# Design review: a minibinder against an archaeal thymidylate synthase/dCMP hydroxymethylase domain-containing protein

The surface covered in this review was a patch of helices and adjoining loops on an archaeal thymidylate synthase/dCMP hydroxymethylase domain-containing protein. It mixed aromatic and aliphatic side chains with acidic and basic ones. All structures and binding changes described here were predicted by computation, and none was observed in an experiment.

Target sequence: MKFFSITAFDIPDAWSQVVEKISDEGDVFRIERGSEITNTRKIAMSLEITNPENRPLVHEACPFSAKYVEKYALEYLFIGEKKDSEEYTYGQRLRAPVDQIQRVIERYREYKGDRQNTMLIRRPEDIDSHDPPCLTVLDTELTDNKLHFFVYFRSWDAYAGFPANVAGLQLLKEYMADEIGVSPGKTYAFSKNIHLYERQFEIANEMVHGKRKRPGTWKAEE

Starting minibinder, 65 residues: MKKLTKQETLDIIKEALDNDEAPLESVYFSDFSDEQKKQIFRAYHKLMMKGILKDYGLNKDLIDF

Predicted complex (target, then binder):
């Protein structure tokens, strides 16, 4: 298994570098998902995004729009409830039965040097789930008046998942930073299995090697 | 530099949502001042966290700036 340490400037740069690393260096593994059989390319990685606040949050080659990112943040990260049709949402896991987001805000208001402000998404019983959360932990650190995020993904779709997840987490960080009265800081992400599916290999290669240009006004479709 | 009122802030958010826009991205690239952008971002984030945006029935008394 190959492990890479990646440093990126902003979220679009991070996405481009991660997709490039997987495309160029990822090991190919055959997987089975229910009745679906496909190949993936994968790596393990650590990622630092030094300026994740930089706009736009969404790369021009991304398959979704800024509207989708804001909707994702609202429905999947911010709202502490789930629809009956959903097994879980990250927001529900973060905010129920304990509102960890609100408690972390309150704890940092009381003591900015607090080192215990880890939020959990994964639960022990998820070991038997058919589709457990990909995002497992959202850890935080407040240093130099900046709120930093540290996240772990056990499995991560680099092409379609990463851009929405990281952009949505940045919106959450900005909300929390404002509520605490500090600036939003860096994003650190770790994954043992960040990957591309075989159906994504060609478009991912075109994206990172510049063989195809989008119009200057292109935005990800919602 | 002039601050927006709560109602002006809510009207900006509502207009963006009515036009099927992304309010946070649209405001970021707008001609609003940095202070006005902060007011709009704060309001939108609070509406998102409270789950109020679904109905567009925005009430300025529900928003703490």
């Amino acid at each position: 298994m190959k492990f890479f340490s990646i440093t990126a400037f902003d979220i679009p740069d991070a996405w481009s570098q991660v997709v490039e690393k997987i495309s160029d260096e990822g090991d190919v593994f055959r997987i089975e998902r229910g009745s679906e059989i496909t190949n993936t390319r994968k790596i393990a990685m650590s990622l630092e995004i030094t300026n994740p606040e930089n706009r736009p949050l969404v790369h021009e080659a991304c398959p979704f729009s800024a509207k989708y990112v804001e909707k994702y943040a609202l429905e999947y990260l911010f709202i502490g409830e789930k629809k009956d049709s959903e097994e879980y949402t990250y927001g529900q896991r973060l905010r129920a039965p304990v509102d960890q987001i609100q408690r972390v805000i309150e704890r940092y208001r009381e003591y900015k040097g607090d080192r215990q402000n880890t939020m959990l998404i994964r639960r022990p019983e998820d070991i038997d789930s058919h589709d457990p959360p990909c995002l497992t932990v959202l850890d935080t650190e407040l240093t130099d008046n900046k709120l930093h995020f540290f996240v772990y993904f056990r499995s991560w779709d680099a092409y379609a998942g990463f851009p929405a997840n990281v952009a949505g987490l940045q919106l959450l960080k900005e909300y929390m930073a404002d509520e605490i009265g500090v600036s939003p800081g860096k994003t650190y992400a770790f994954s043992k299995n960040i990957h591309l599916y075989e159906r994504q290999f060609e478009i991912a290669n075109e994206m990172v090697h510049g063989k195809r240009k989008r119009p200057g006004t292109w935005k990800a479709e919602e | 530099m002039k601050k927006l009122t709560k109602q002006e802030t809510l009207d900006i958010i509502k207009e963006a949502l009515d036009n099927d826009e992304a309010p946070l991205e649209s405001v970021y690239f707008s001609d609003f001042s940095d202070e006005q952008k902060k007011q709009i971002f704060r309001a939108y984030h609070k509406l998102m966290m409270k789950g109020i945006l679904k109905d567009y029935g925005l009430n300025k008394d529900l928003i703490d700036f």

The starting binder could not be placed reliably on the target. Each variant carried one or more swaps and was compared with the working design, the best sequence up to that point. Swaps always refer to binder residues.

## E21D/L24M/R42E

This variant shortened the acidic loop residue E21, exchanged L24 in helix 2 for methionine and reversed the charge of R42 in helix 3. None had an identifiable partner on the target. With these swaps, affinity was predicted to decrease. The placement remained uncertain, so no contact explained the loss, and the starting sequence was kept.

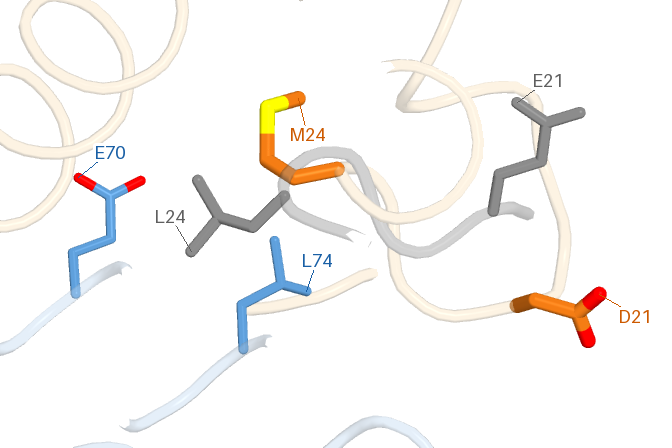
L24M and E21D near target E70 and L74, with the old binder laid onto the new pose, old side chains in gray, new ones in orange and target residues in blue. In every panel, a dashed line is a polar contact in that particular model; the text counts only contacts that most of the models share.

## M49Y

M49 in helix 3, whose contacts were unknown, became an aromatic tyrosine. The swap left predicted affinity about where it was. The ring and its hydroxyl brought no dependable binding geometry, and the change was not carried forward.

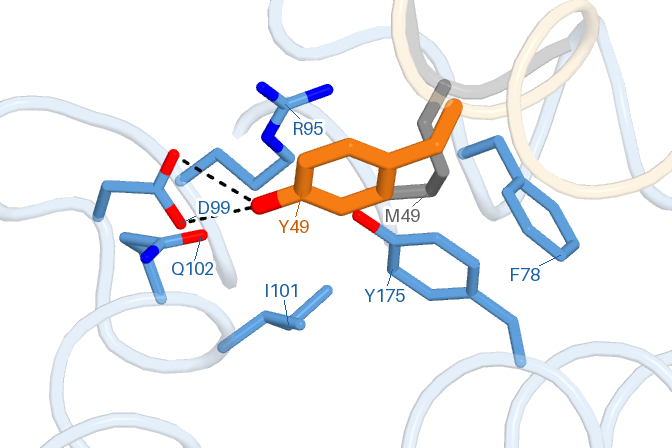
M49Y with target F78, R95, D99, I101, Q102 and Y175.

## M48F

The neighbouring M48, also without assigned contacts, traded its flexible chain for a rigid phenyl ring. The M48F variant lost affinity in the prediction and was dropped. The added bulk may have been unwelcome, but neither complex was well enough defined to show a clash.

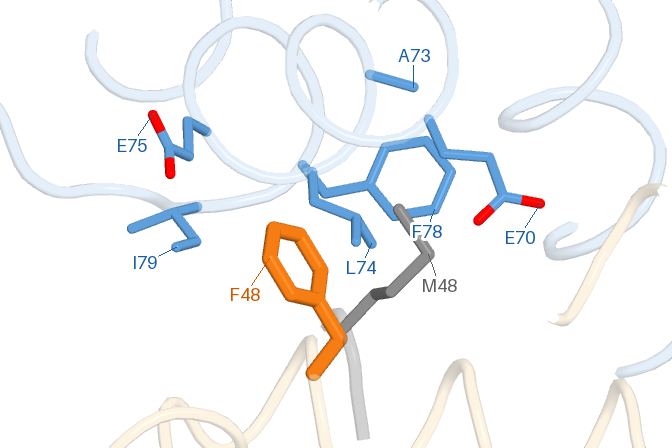
M48F with target E70, A73, L74, E75, F78 and I79.

## P23H/L24F/F29V

These swaps in helix 2, which had no established footing on the target, removed a proline, enlarged a leucine and cut an aromatic side chain down to valine. With all three in place, affinity was expected to fall. The binder still had no clear position, and effects on the helix itself could not be separated from effects on binding.

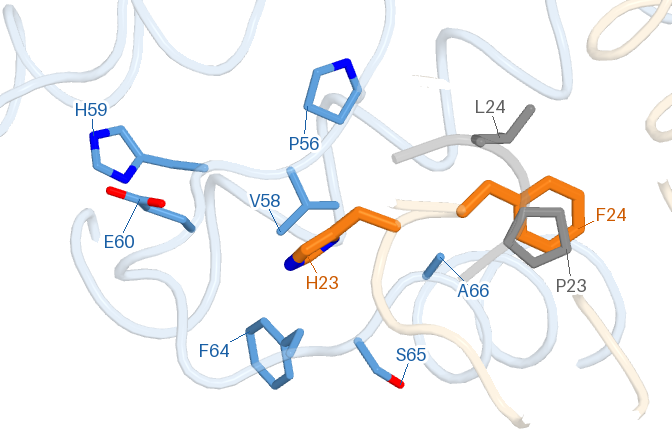
L24F and P23H near target P56, H59, F64 and A66, with the old binder laid onto the new pose.

## M48F/M49Y/K60I

Both helix 3 methionines became aromatic, and the loop residue K60 became isoleucine. None had known partners. The combination compromised predicted affinity and left the docking unresolved. This agreed with the result for M48F alone, although a contribution from the other swaps could not be excluded.

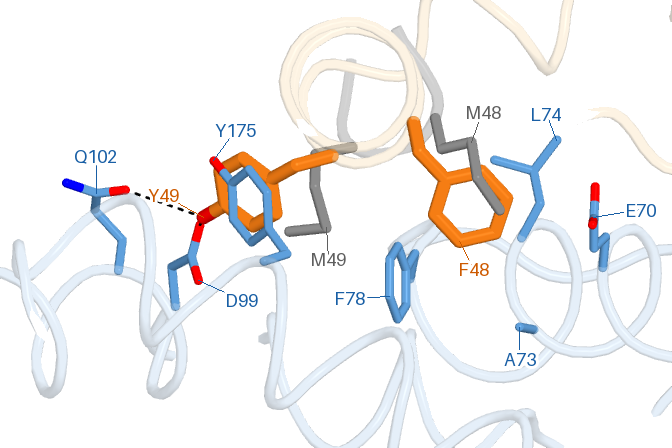
M49Y and M48F with target residues including A73, L74, F78 and Y175.

## E25R

E25 in helix 2, with no contacts that could be trusted, went from a negative to a positive charge. The E25R variant was computed to lose affinity. No reliable interface emerged to account for this, and the glutamate stayed.

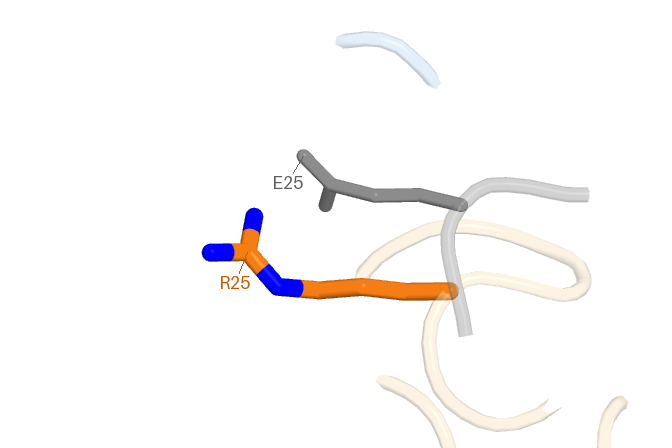
E25R with the old binder laid onto the new pose and no target residue close enough to draw.

## E21M/A22G/E25M

Methionines replaced the glutamates at loop position 21 and helix 2 position 25, while the loop residue A22 became glycine. Their earlier contacts were undetermined. With this set of swaps, modelled affinity decreased, and the binder's orientation stayed in doubt. Lost charge or a looser loop could have contributed, but neither was tested alone.

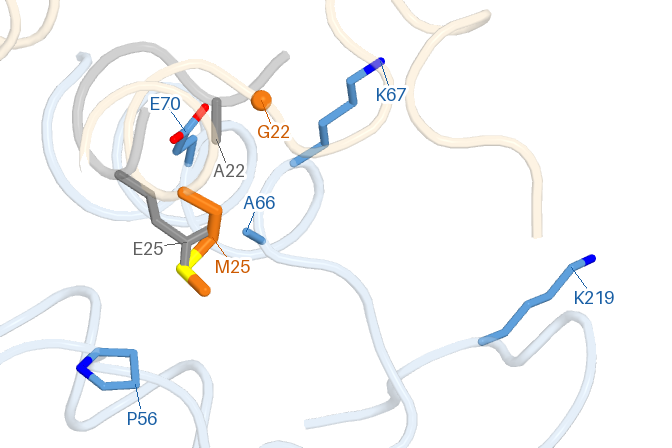
E25M and A22G with target P56, A66, K67, E70 and K219.

## D20P/M48L/M49E

This variant put proline at loop position 20 and replaced the helix 3 methionines with leucine and glutamate, all at sites without defined partners. The swaps weakened predicted binding. Backbone freedom, shape and charge had changed together, and the uncertain complex did not distinguish among them.

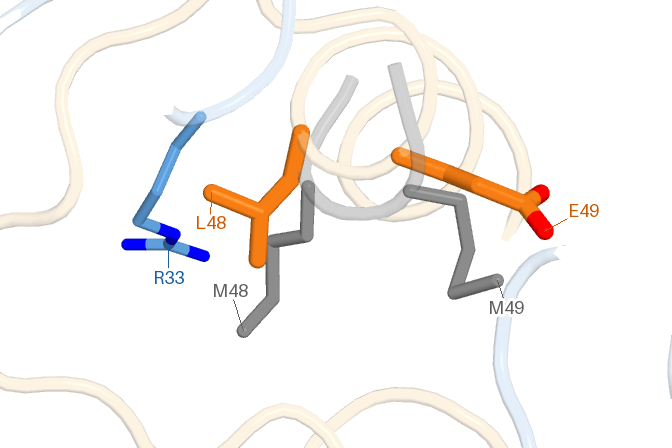
M49E and M48L near target R33, with the old binder laid onto the new pose.

## D20R/E21D/M48I

In the loop, D20 reversed its charge and E21 was shortened, while M48 in helix 3 became isoleucine. What the old residues touched was unknown. The variant lost computed affinity and gained no clear binding mode. Beta-branched residues such as isoleucine suit helices less well than methionine, which was one possible cause.

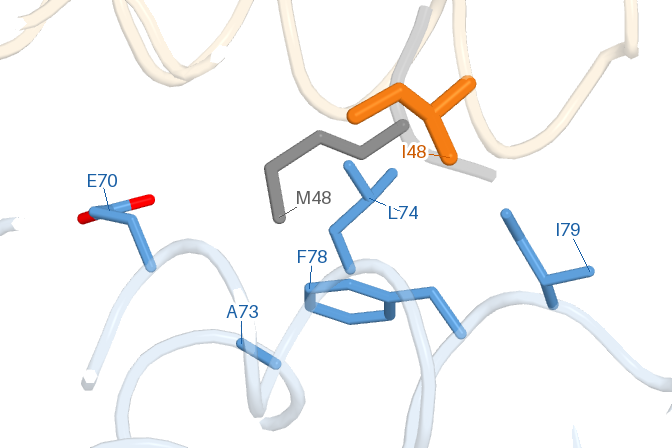
M48I with target E70, A73, L74, F78 and I79.

## M49L

M49, still without an assigned partner, became leucine, which is similarly hydrophobic but shorter and branched. With M49L, affinity was predicted to decline. Reach may have mattered at this helix 3 position, though the structure was too uncertain to confirm it.

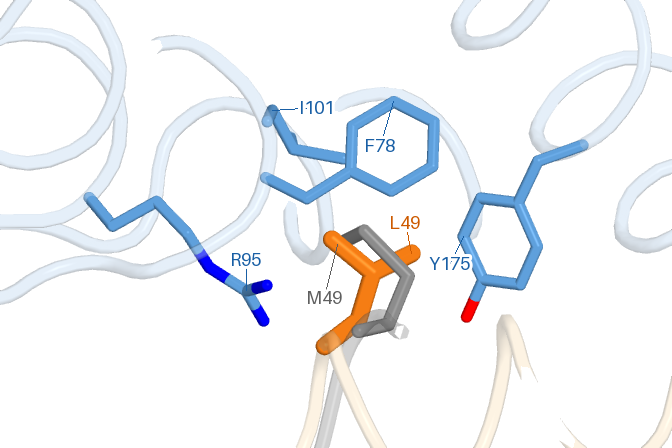
M49L with target F78, R95, I101 and Y175.

## E25Y

Tyrosine replaced E25 in helix 2, whose contacts remained undefined. The swap reduced expected affinity, and the starting sequence remained the working design. No trustworthy contacts appeared. Every replacement tried here had removed the acid and accompanied a loss, which suggested a preference for glutamate without revealing why.

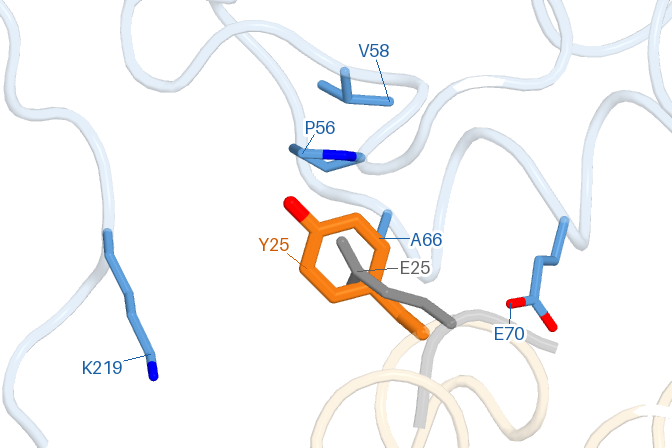
E25Y with target P56, V58, A66, E70 and K219.

## F41K/H45F/I52S

In helix 3, F41 became lysine and H45, one turn along, became phenylalanine. In the following loop, I52 became serine. None of the old residues had a known place on the target. The variant gained a great deal of predicted affinity and became the working design.

The binder now had a defined position. Its F45 lay against target F78, L171, E174 and Y175, a largely hydrophobic site suited to a nonpolar ring. Binder K41 rested against target E174 and formed a salt bridge with it, despite the nearby positive charge of target R55. Binder S52 made no consistent contact. Matching a ring to the nonpolar patch and a cation to its acidic edge plausibly anchored the helix, but no single swap could be credited.

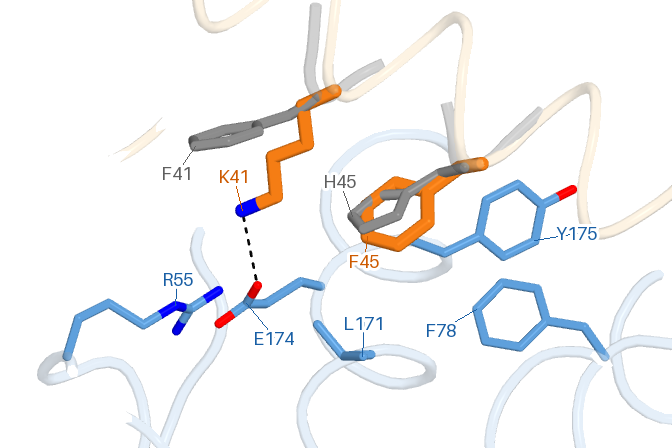
H45F and F41K with target R55, F78, L171, E174 and Y175.

## M49Y on F41K/H45F/I52S

Tyrosine was tried again at position 49, where methionine now touched target F78, R95 and Y175 and made a backbone hydrogen bond to R95. With this swap, affinity was expected to stay about the same, and M49 was retained.

The tyrosine preserved those contacts, reached target I101 and hydrogen-bonded to R95, D99 and the backbone of Q102. Binder L53 also met target I79. The extra bonds may merely have repaid the cost of taking polar groups out of water.

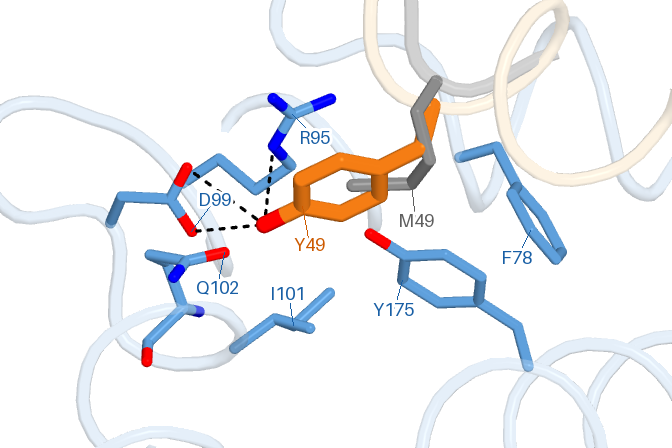
M49Y with target F78, R95, D99, I101, Q102 and Y175.

## G51A

G51, in the loop after helix 3, only grazed target I79, and alanine added a methyl group there. The swap boosted predicted affinity and joined the working design.

A51 sat against target I79. Nearby, binder L53 gained contact with target E81 and K82 and a backbone hydrogen bond to E81, while the salt bridge between binder K46 and target E179 disappeared. The methyl probably filled a small hydrophobic gap and restrained the loop, together outweighing the lost ion pair.

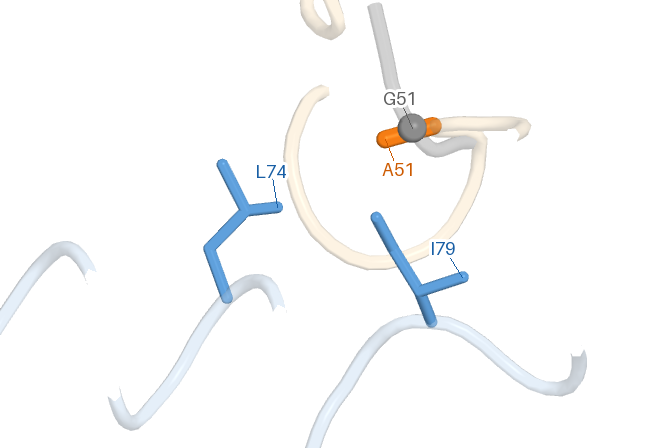
G51A with target L74 and I79.

## A22I/A51R/K54G

All three swaps fell in loops. A22 had nestled against target A66, K67 and E70, A51 had rested on target I79, and K54 had only brushed target E81. The variant lost much of its predicted affinity and was discarded.

The binder could no longer be positioned with confidence. Larger side chains may not have fitted where the alanines sat, and glycine may have loosened its loop, but the individual effects were not separable.

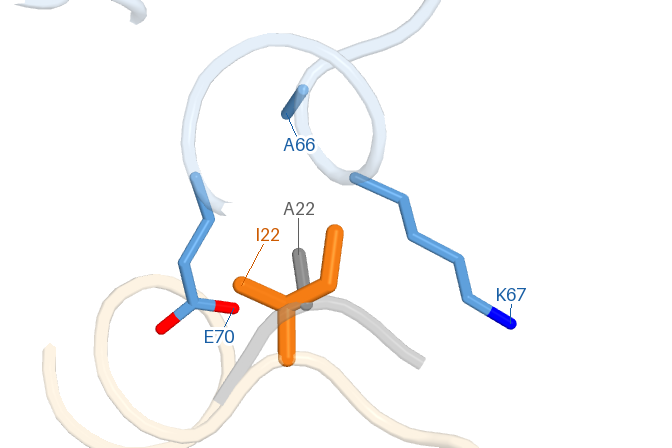
A22I with target A66, K67 and E70.

## M48R

Arginine replaced M48 in helix 3, which had lain across target A73, L74 and F78. With M48R, affinity was predicted to fall sharply, so the methionine stayed.

R48 still touched target L74 and F78 but no longer A73. Binder L62 lost target E75, and binder I63 lost target L74. Binder M49 shifted its packing from target R95 to I101, while binder R42 came against target D178. A charge on this hydrophobic patch was probably costly to bury and appeared to disturb the binder's C-terminal tail as well.

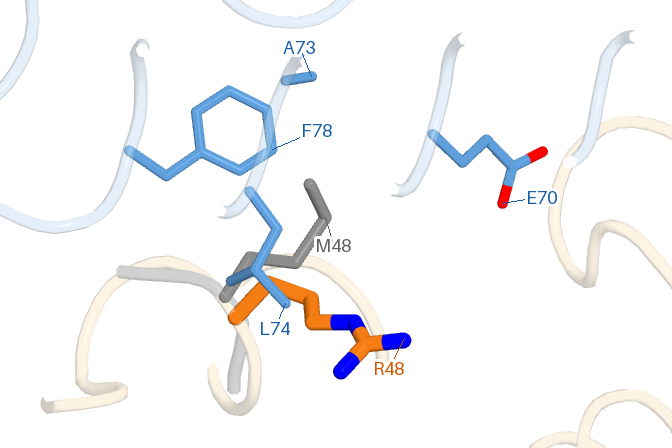
M48R with target E70, A73, L74 and F78.

## M49W

M49, in contact with target F78, R95 and Y175, became the much larger tryptophan. The swap left computed affinity roughly unchanged and was not adopted.

W49 lay against target R95, D99, I101 and Y175 and hydrogen-bonded to Y175, but gave up F78 and the backbone bond to R95. The site seemed to have room for a large ring, with gains and losses roughly cancelling.

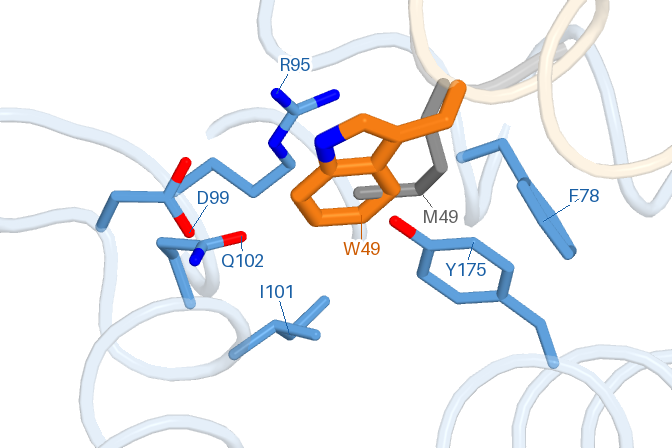
M49W with target F78, R95, D99, I101, Q102 and Y175.

## L53Q

Polar glutamine replaced the loop residue L53, which had lain along target I79, E81, K82 and K83 with a backbone hydrogen bond to E81. The L53Q variant was predicted to lose affinity, and leucine was kept.

Q53 held only the contact and backbone bond with target E81. Binder L62 and I63 also parted from target E75 and L74, respectively. Leucine probably suited target I79 and the hydrocarbon stems of the lysines better than an amide did.

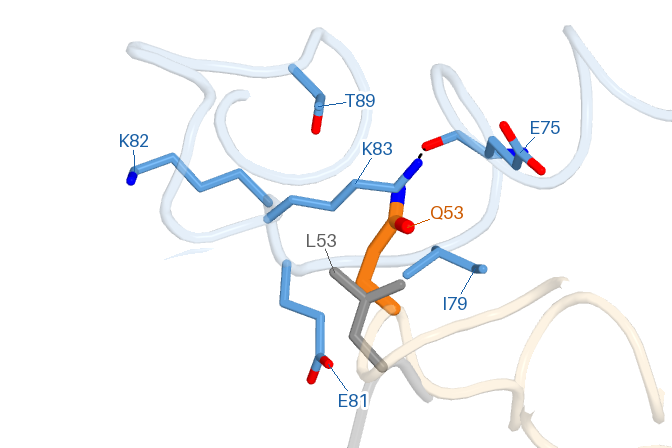
L53Q with target E75, I79, E81, K82, K83 and T89.

## F41K/H45F/G51A/I52S

The best design overall carried these four swaps. It was predicted to bind far better than the starting sequence, with a confidently modelled interface.

Final sequence: MKKLTKQETLDIIKEALDNDEAPLESVYFSDFSDEQKKQIKRAYFKLMMKASLKDYGLNKDLIDF

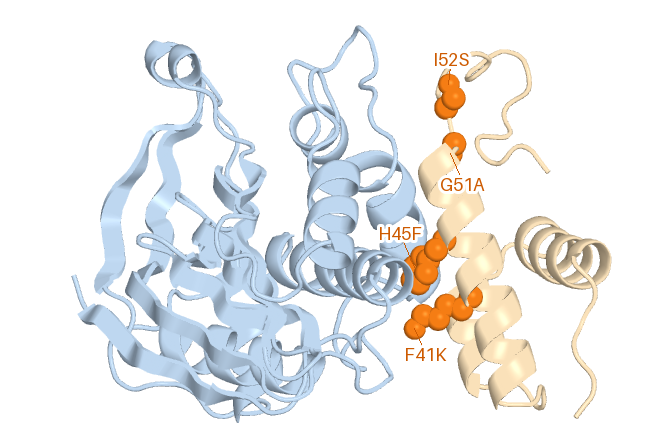
The whole final complex, with the target in pale blue, the binder in pale orange and the side chains of F41K/H45F/G51A/I52S as orange spheres.

## What the predictions favored

The predictions favored a hydrophobic face on binder helix 3, with F45, M48 and M49 gathered around target F78. Phenylalanine at 45 and a lysine at 41 facing target E174 belonged to the largest gain, though they were tested only together and alongside S52. Methionine fared best at 48. Position 49 accepted tyrosine or tryptophan without benefit, whereas leucine did worse in the starting background.

In the following loop, the predictions preferred small, nonpolar alanine at 51 and leucine at 53, both against target I79. Binder L62 and I63 extended the hydrophobic cover over target L74. Around the rim, binder D20 and R42 formed salt bridges with target K67 and D178, respectively. Binder S52 hydrogen-bonded to target E81 in the final complex, and the backbone of binder L24 and E25 bonded to target E70.

The changes to avoid, as modelled, were arginine at 48 above all, a polar replacement such as glutamine at 53, and bulky residues at 22 and 51 combined with glycine at 54. Phenylalanine at 48 and replacements of E25 were also disfavored, on weaker evidence gathered before the binder had a defined position.